Client: The target is a DUF465 domain-containing protein from Gammaproteobacteria: MGISNHELHNEFPQFGELIDELRKNDPTFQHHFRQYAELDQEIEGLERRDAPIGDDQLHQMKQQRLQLKDDLYKTLVKKSNGAT

The starting binder is a nanobody: EVQLVESGGGVVQPGRSLRLSCAASGFTVSNTSMHWVRQAPGKGLEWIGNIDLGGNINYNPSLKSLVTISRDDSTNTLYLQMNSLRAEDTAIYYCARPLLLINVPPGDLKGLPYWGKGTLVTVSS

A model of the two together, with the target as the first chain:
């Protein structure tokens, strides 16, 4: 397991069980979770290595990570409220 | 760890077909665009084509009739089918990808930080 503070269970500890359930039972959530996790690992690795990428590219990656996190959060809130 | 490993190269006779593979590990091929690039002896890099995040395939117009790109998500593998090979198709063939979820225009080789070691294709009579 990574050491990232951006890992989804660390970001939303109140939703830990729901995250695990949706990862198993919701293919759309599973897909977006995987995208988030892989992107986070790539950002962390690039920063750890001081990789020679442009500041604009790293900024775009971080914006994408934030957008995926927000989308995952909205799904977790909706499912936790029992709306459908 | 991200790895891209090309295979399927070798010596083939003119007019034959050849399929190259790019086995990917450390990431999911559908989470990035995947690109084929080649370099003929003594020449610069030539972009062949890509398959993007949405599954759309784009080709270098000069090579479009000769090549087909596909992706198998179940094996995490990218393919390049080449038909009616000629001596000018002799090259080292590379697969490459951009940073995850970053939009890179077709043909932009500077936007591809991850490359395989390449596989040599020699078309010789």
């Amino acid at each position: 397991m990574g050491i990232s503070n951006h890992e989804l269970h660390n970001e939303f500890p109140q939703f830990g069980e729901l995250i695990d359930e949706l990862r198993k039972n919701d293919p759309t959530f599973q897909h977006h979770f995987r995208q988030y996790a892989e992107l986070d690992q790539e950002i962390e690795g690039l920063e750890r290595r001081d990789a020679p990428i442009g500041d604009d590219q790293l900024h775009q990656m971080k914006q994408q990570r934030l957008q995926l996190k927000d989308d995952l959060y909205k799904t977790l809130v909706k499912k936790s409220n029992g709306a459908t | 760890e991200v790895q891209l490993v090309e295979s399927g190269g070798g010596v083939v006779q003119p007019g034959r077909s050849l399929r190259l593979s790019c086995a990917a590990s450390g990431f999911t091929v559908s989470n990035t665009s995947m690109h084929w690039v080649r370099q003929a002896p003594g020449k610069g890099l030539e972009w062949i084509g890509n398959i993007d995040l949405g599954g759309n395939i784009n080709y270098n117009p000069s090579l479009k009739s000769l090549v087909t790109i596909s992706r198998d998500d179940s094996t995490n593998t990218l393919y390049l089918q080449m038909n009616s090979l000629r001596a000018e198709d002799t090259a080292i063939y590379y697969c490459a990808r951009p940073l995850l979820l970053i939009n890179v225009p077709p043909g932009d080789l500077k936007g591809l930080p991850y490359w395989g070691k390449g596989t040599l294709v020699t078309v010789s009579s």

Where do they meet?

Consultant: On a mostly helical surface of the target. The binder's CDR1 lies against Gln35 and Glu38, while CDR3 covers a hydrophobic patch of Leu39, Leu46, Ile53 and Met61. The target's Glu42 forms a salt bridge with binder Arg97 and also meets binder Tyr114. Numbering is sequential along each chain, with no antibody scheme. All structures and binding changes here come from computation, not from laboratory measurement.

Client: With that design as the template, what does Leu99Phe/Leu101Glu do?

Consultant: In CDR3, Leu99 rests on the target's Leu46, Ile53, Gln57 and Met61, and Leu101 on its Leu39. The mutant is predicted to bind far worse, and it cannot be placed reliably on the target. A charge beside Leu39 may be costly, but this pair does not separate the two mutations.

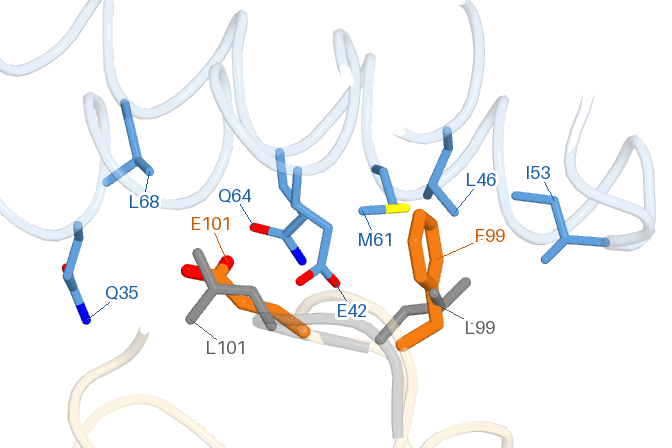
Leu99Phe/Leu101Glu laid onto the template's pose near target Leu46, Ile53, Met61 and Gln64, with old side chains gray, new ones orange and target residues blue. Throughout, dashed lines are the polar contacts of just the one model drawn; some don't hold up in repeat predictions, and the text doesn't count them.

Client: What about Thr28Arg/Ile102Leu?

Consultant: Thr28 in CDR1 hydrogen-bonds to target Glu38 through both side chain and backbone, and Ile102 in CDR3 lies against target Gln60 and Met61. Together the mutations are predicted to weaken binding. No dependable pose emerges, and either set of contacts could be disturbed.

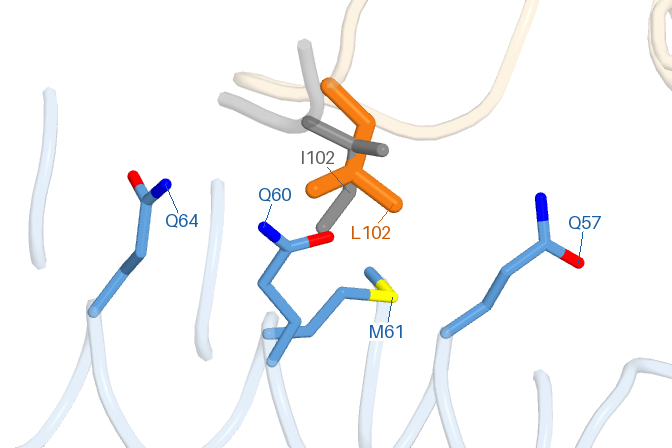
Ile102Leu beside target Gln57, Gln60, Met61 and Gln64.

Client: And Leu99Lys?

Consultant: This replaces the leucine lying among target Leu46, Ile53, Gln57 and Met61. It is disfavored by the calculation, which leaves the binder's position uncertain. Burying a charge among mostly nonpolar neighbors probably costs too much.

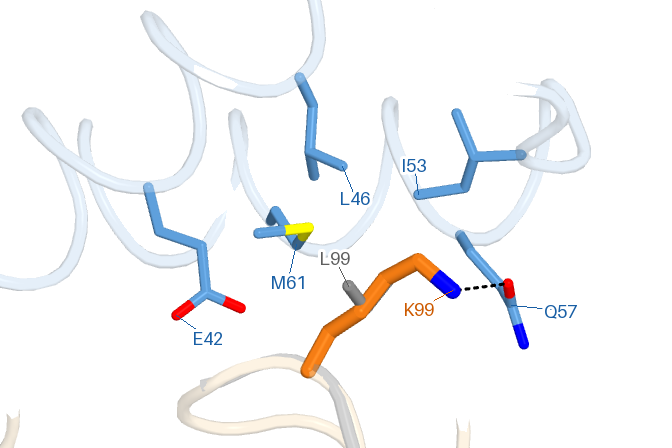
Leu99Lys among target Glu42, Leu46, Ile53, Gln57 and Met61.

Client: How does Val29Phe fare?

Consultant: Val29, in CDR1, has no consistent contact with the target. The mutant is predicted to bind worse. There is no trustworthy pose to explain why, though a bulky ring might distort the loop.

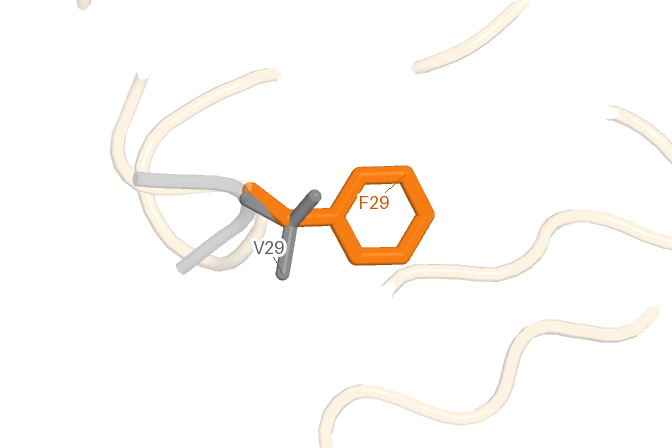
Val29Phe, with no target residue close enough to draw.

Client: What happens with Leu100Phe?

Consultant: Leu100 in CDR3 sits against target Glu38, Leu39 and Glu42, and its backbone hydrogen-bonds to Glu42. Predicted binding is about the same, so the template keeps leucine. The ring preserves those contacts and reaches target Gln35. Elsewhere, binder Tyr114 gains a hydrogen bond to Glu42 while binder Asn31 loses one to Glu38, so gains and losses may cancel.

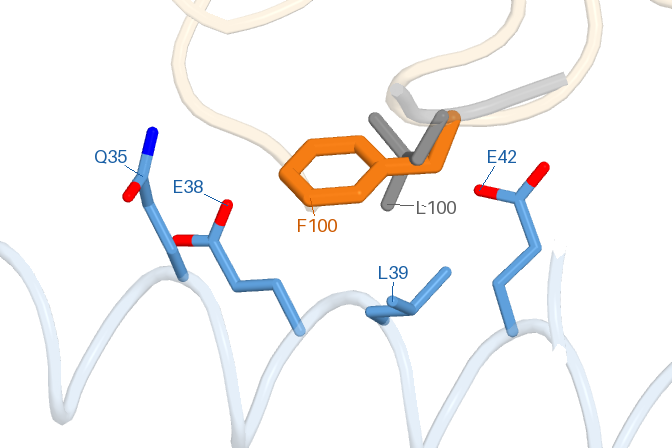
Leu100Phe against target Gln35, Glu38, Leu39 and Glu42.

Client: And Thr28Arg by itself?

Consultant: That removes the threonine with two hydrogen bonds to target Glu38. It is predicted to weaken binding, and no reliable arrangement is found. Arginine might seem a natural partner for glutamate, but a short hydroxyl side chain probably fits this spacing better. The mutation could account for the earlier pair's loss, which leaves Ile102Leu unjudged.

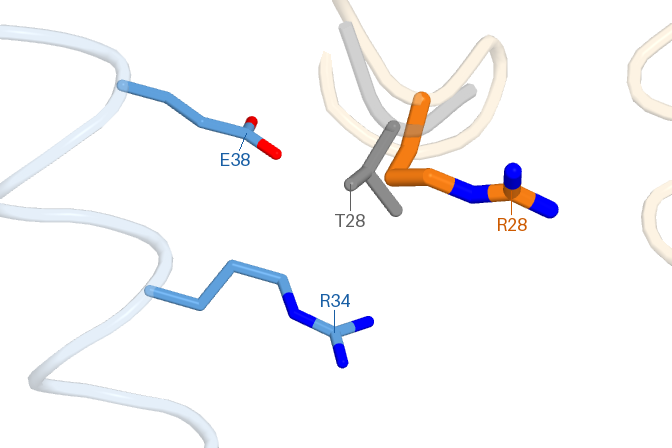
Thr28Arg near target Arg34 and Glu38.

Client: What does Val29Ile/Leu99Phe give?

Consultant: Val29 makes no steady contact, while Leu99 touches target Leu46, Ile53, Gln57 and Met61. This mutant is predicted to bind better and becomes the template. Phe99 meets the same four residues, Ile29 still has no regular partner, and binder Ile102 now reaches Gln57 too. The ring may fill the hydrophobic patch more fully, although neither mutation can be credited alone. The result also casts suspicion on Leu101Glu in the first mutant.

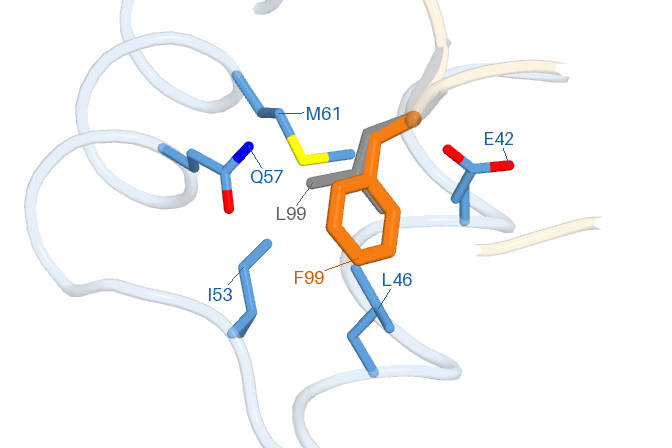
Leu99Phe among target Glu42, Leu46, Ile53, Gln57 and Met61.

Client: On that template, what about Phe27Leu/Ser30Tyr?

Consultant: Both CDR1 residues are peripheral: Phe27 grazes target Glu38, and Ser30 grazes target His31. The pair is disfavored by the calculation. Tyr30 leans on that histidine and hydrogen-bonds to it, while Leu27 stays marginal, so the contacts do not explain the loss. Perhaps Phe27 supports the loop's shape.

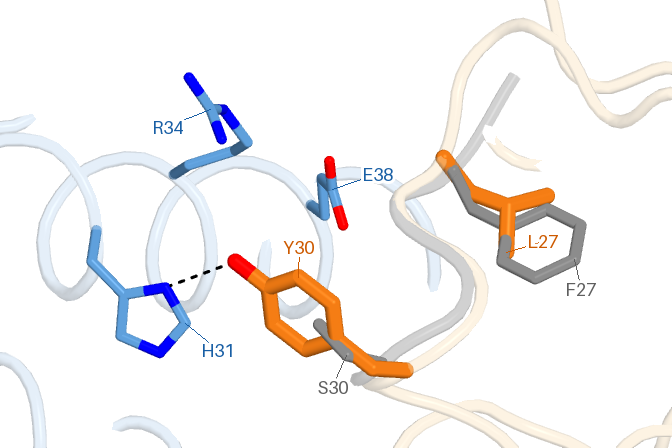
Phe27Leu/Ser30Tyr near target His31, Arg34 and Glu38.

Client: And Asn31Leu?

Consultant: In this template, Asn31 of CDR1 hydrogen-bonds to target Gln35 and Glu38 and rests against Gln35. Predicted binding is essentially unchanged, and the template stays. Leu31 touches both residues without hydrogen bonds, and binder Leu101 picks up contact with target Leu39. Nonpolar packing can apparently stand in for those bonds.

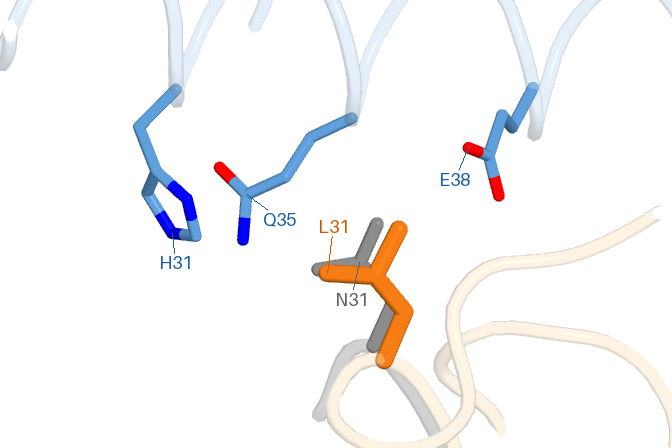
Asn31Leu beside the target's His31, Gln35 and Glu38.

Client: What about Asn31Phe?

Consultant: The same asparagine goes, along with its bonds to Gln35 and Glu38. The mutation is predicted to strengthen binding and joins the template. Phe31 spreads across the target's His31, Arg34, Gln35 and Glu38. Polar side chains have carbon-rich portions too, and a broad ring probably covers them better than leucine does.

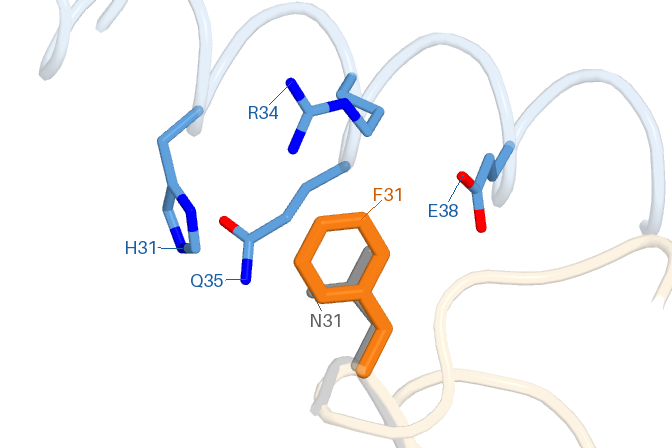
Asn31Phe beside the target's His31, Arg34, Gln35 and Glu38.

Client: How does Ile102Val compare?

Consultant: Ile102 now contacts target Gln57, Gln60 and Met61. The calculation finds little difference, so isoleucine stays. Valine, one carbon smaller, keeps Gln57 and Met61 but loses Gln60, which suggests that this last contact adds little.

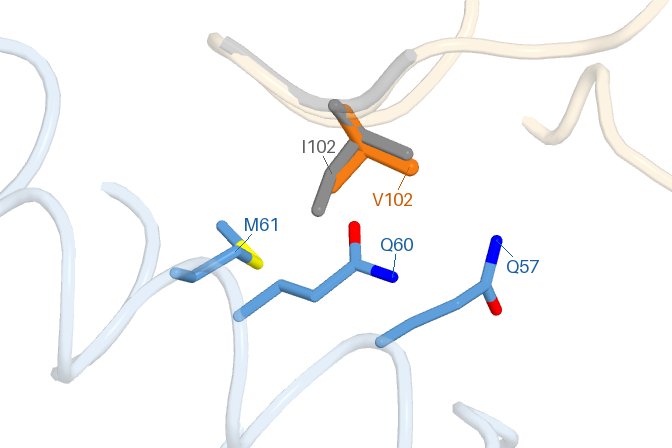
Ile102Val beside target Gln57, Gln60 and Met61.

Client: And Leu101Ile/Ile102Asn?

Consultant: In the current template, Leu101 lies against target Gln64, and Ile102 against Gln57, Gln60 and Met61. The mutant is predicted to bind worse. Ile101 touches target Leu39 and Gln64, but Asn102 only brushes its three neighbors. Lost hydrophobic packing at 102 is the likelier cause, though it is not isolated.

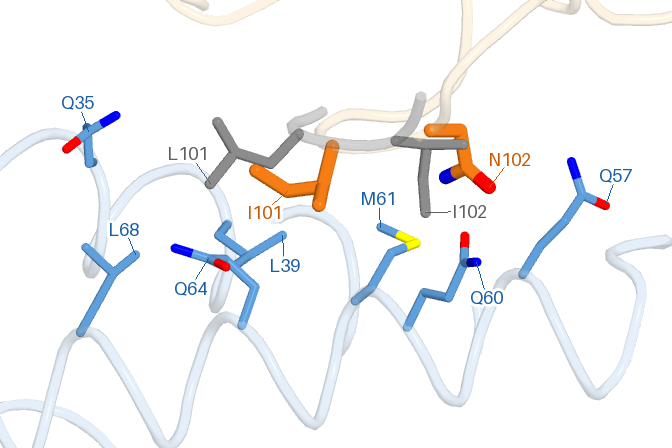
Leu101Ile/Ile102Asn near target Leu39, Gln57, Gln60, Met61 and Gln64.

Client: What does Phe27Pro do?

Consultant: Phe27 has only a glancing contact with target Glu38. Proline there is predicted to weaken binding. Its contact is just as faint, so the interface offers no explanation. As with the earlier mutant carrying Leu27, CDR1 may miss the ring's structural support.

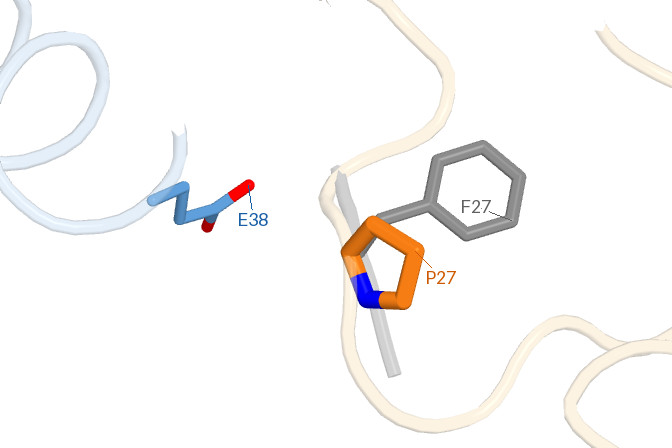
Phe27Pro near target Glu38.

Client: What about Phe31His?

Consultant: The binder's Phe31 covers the target's His31, Arg34, Gln35 and Glu38. The swap is disfavored by the calculation. The new histidine keeps Arg34 and Gln35 and hydrogen-bonds to Glu38, but no longer lies against the target's His31. A smaller, more polar ring seems to lose more in packing than the bond returns.

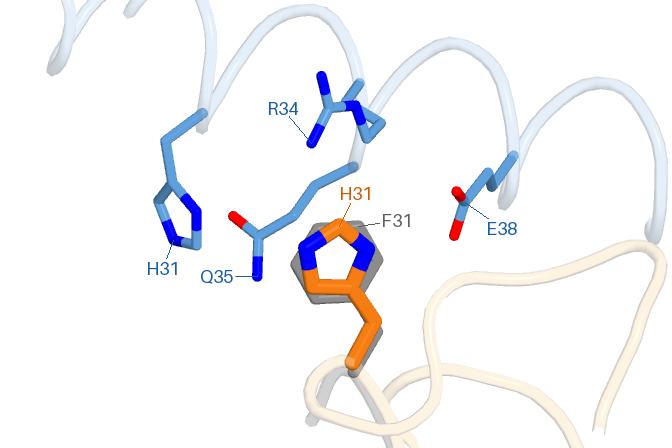
Binder Phe31His beside the target's His31, Arg34, Gln35 and Glu38.

Client: And Phe31Tyr?

Consultant: This adds a hydroxyl to the ring covering those same four residues. The mutant is predicted to bind worse. Tyr31 keeps all four contacts and adds hydrogen bonds to the backbone and side chain of target His31, so contacts alone do not account for it. Stripping water from the hydroxyl may cost more than those bonds repay.

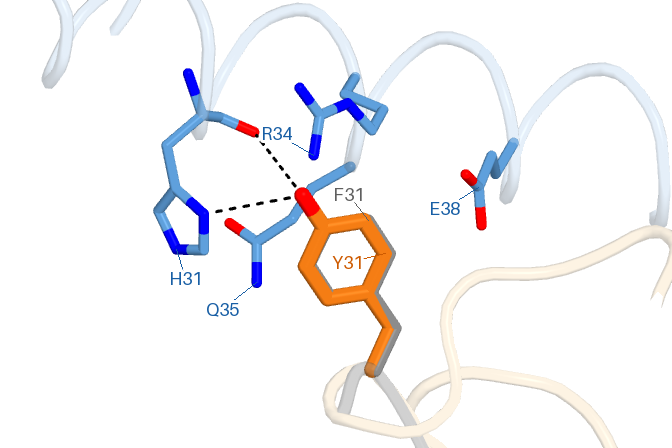
Phe31Tyr beside the target's His31, Arg34, Gln35 and Glu38.

Client: What happens with Leu101Gly?

Consultant: It removes the CDR3 side chain that rests on target Gln64. The mutation is favored by the calculation and is carried forward. Gly101 only skims target Leu39, Gln60 and Gln64, so added packing is no explanation. Glycine may let the loop adopt a less strained shape that seats its neighbors better.

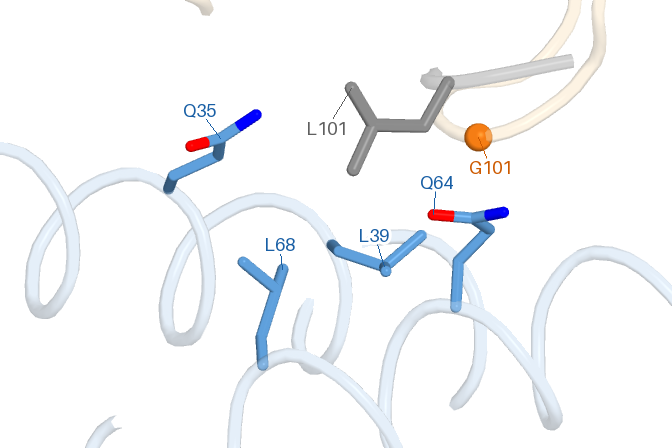
Leu101Gly near target Gln35, Leu39, Gln64 and Leu68.

Client: Which design comes out best overall?

Consultant: The one carrying Val29Ile/Asn31Phe/Leu99Phe/Leu101Gly: EVQLVESGGGVVQPGRSLRLSCAASGFTISFTSMHWVRQAPGKGLEWIGNIDLGGNINYNPSLKSLVTISRDDSTNTLYLQMNSLRAEDTAIYYCARPFLGINVPPGDLKGLPYWGKGTLVTVSS

It is predicted to bind far better than the starting nanobody, although confidence in its modelled interface is only moderate.

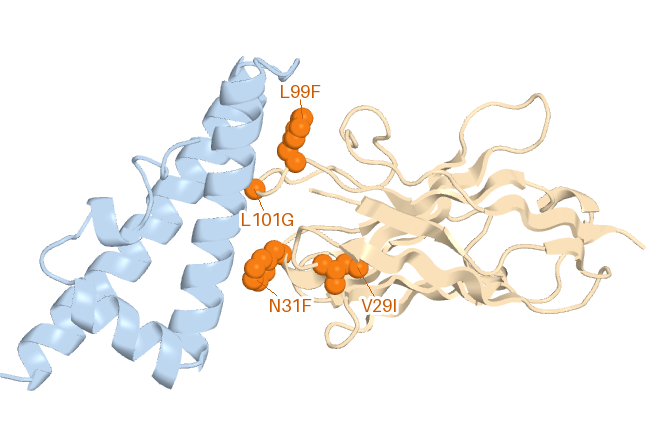
The whole final complex, with the target pale blue, the binder pale orange and the side chains that differ from the start as orange spheres.

Client: So what does this target want from a binder?

Consultant: The predictions favor hydrophobic packing around a few polar anchors. In CDR3, that means phenylalanine at 99 against target Leu46, Ile53, Gln57 and Met61, a gain seen only together with Ile29. Position 100 takes leucine or phenylalanine over target Leu39, position 102 takes isoleucine or valine against Met61, and glycine is preferred to leucine between them. In CDR1, phenylalanine at 31 does best, lying across the target's His31, Arg34, Gln35 and Glu38. The anchors are binder Thr28, bonded to target Glu38 and in the final design Arg34, and binder Arg97 and the Leu100 backbone, both holding target Glu42 with binder Tyr114 alongside.

The predictions disfavor lysine at 99, arginine at 28, phenylalanine at 29, proline at 27, and histidine or tyrosine in place of Phe31. Glutamate at 101 and asparagine at 102 are suspect too, though each appears only in a pair. Extra hydrogen bonds from positions 30 and 31 come with no predicted gain, so at that end of the site a well-fitting nonpolar ring is the favored choice.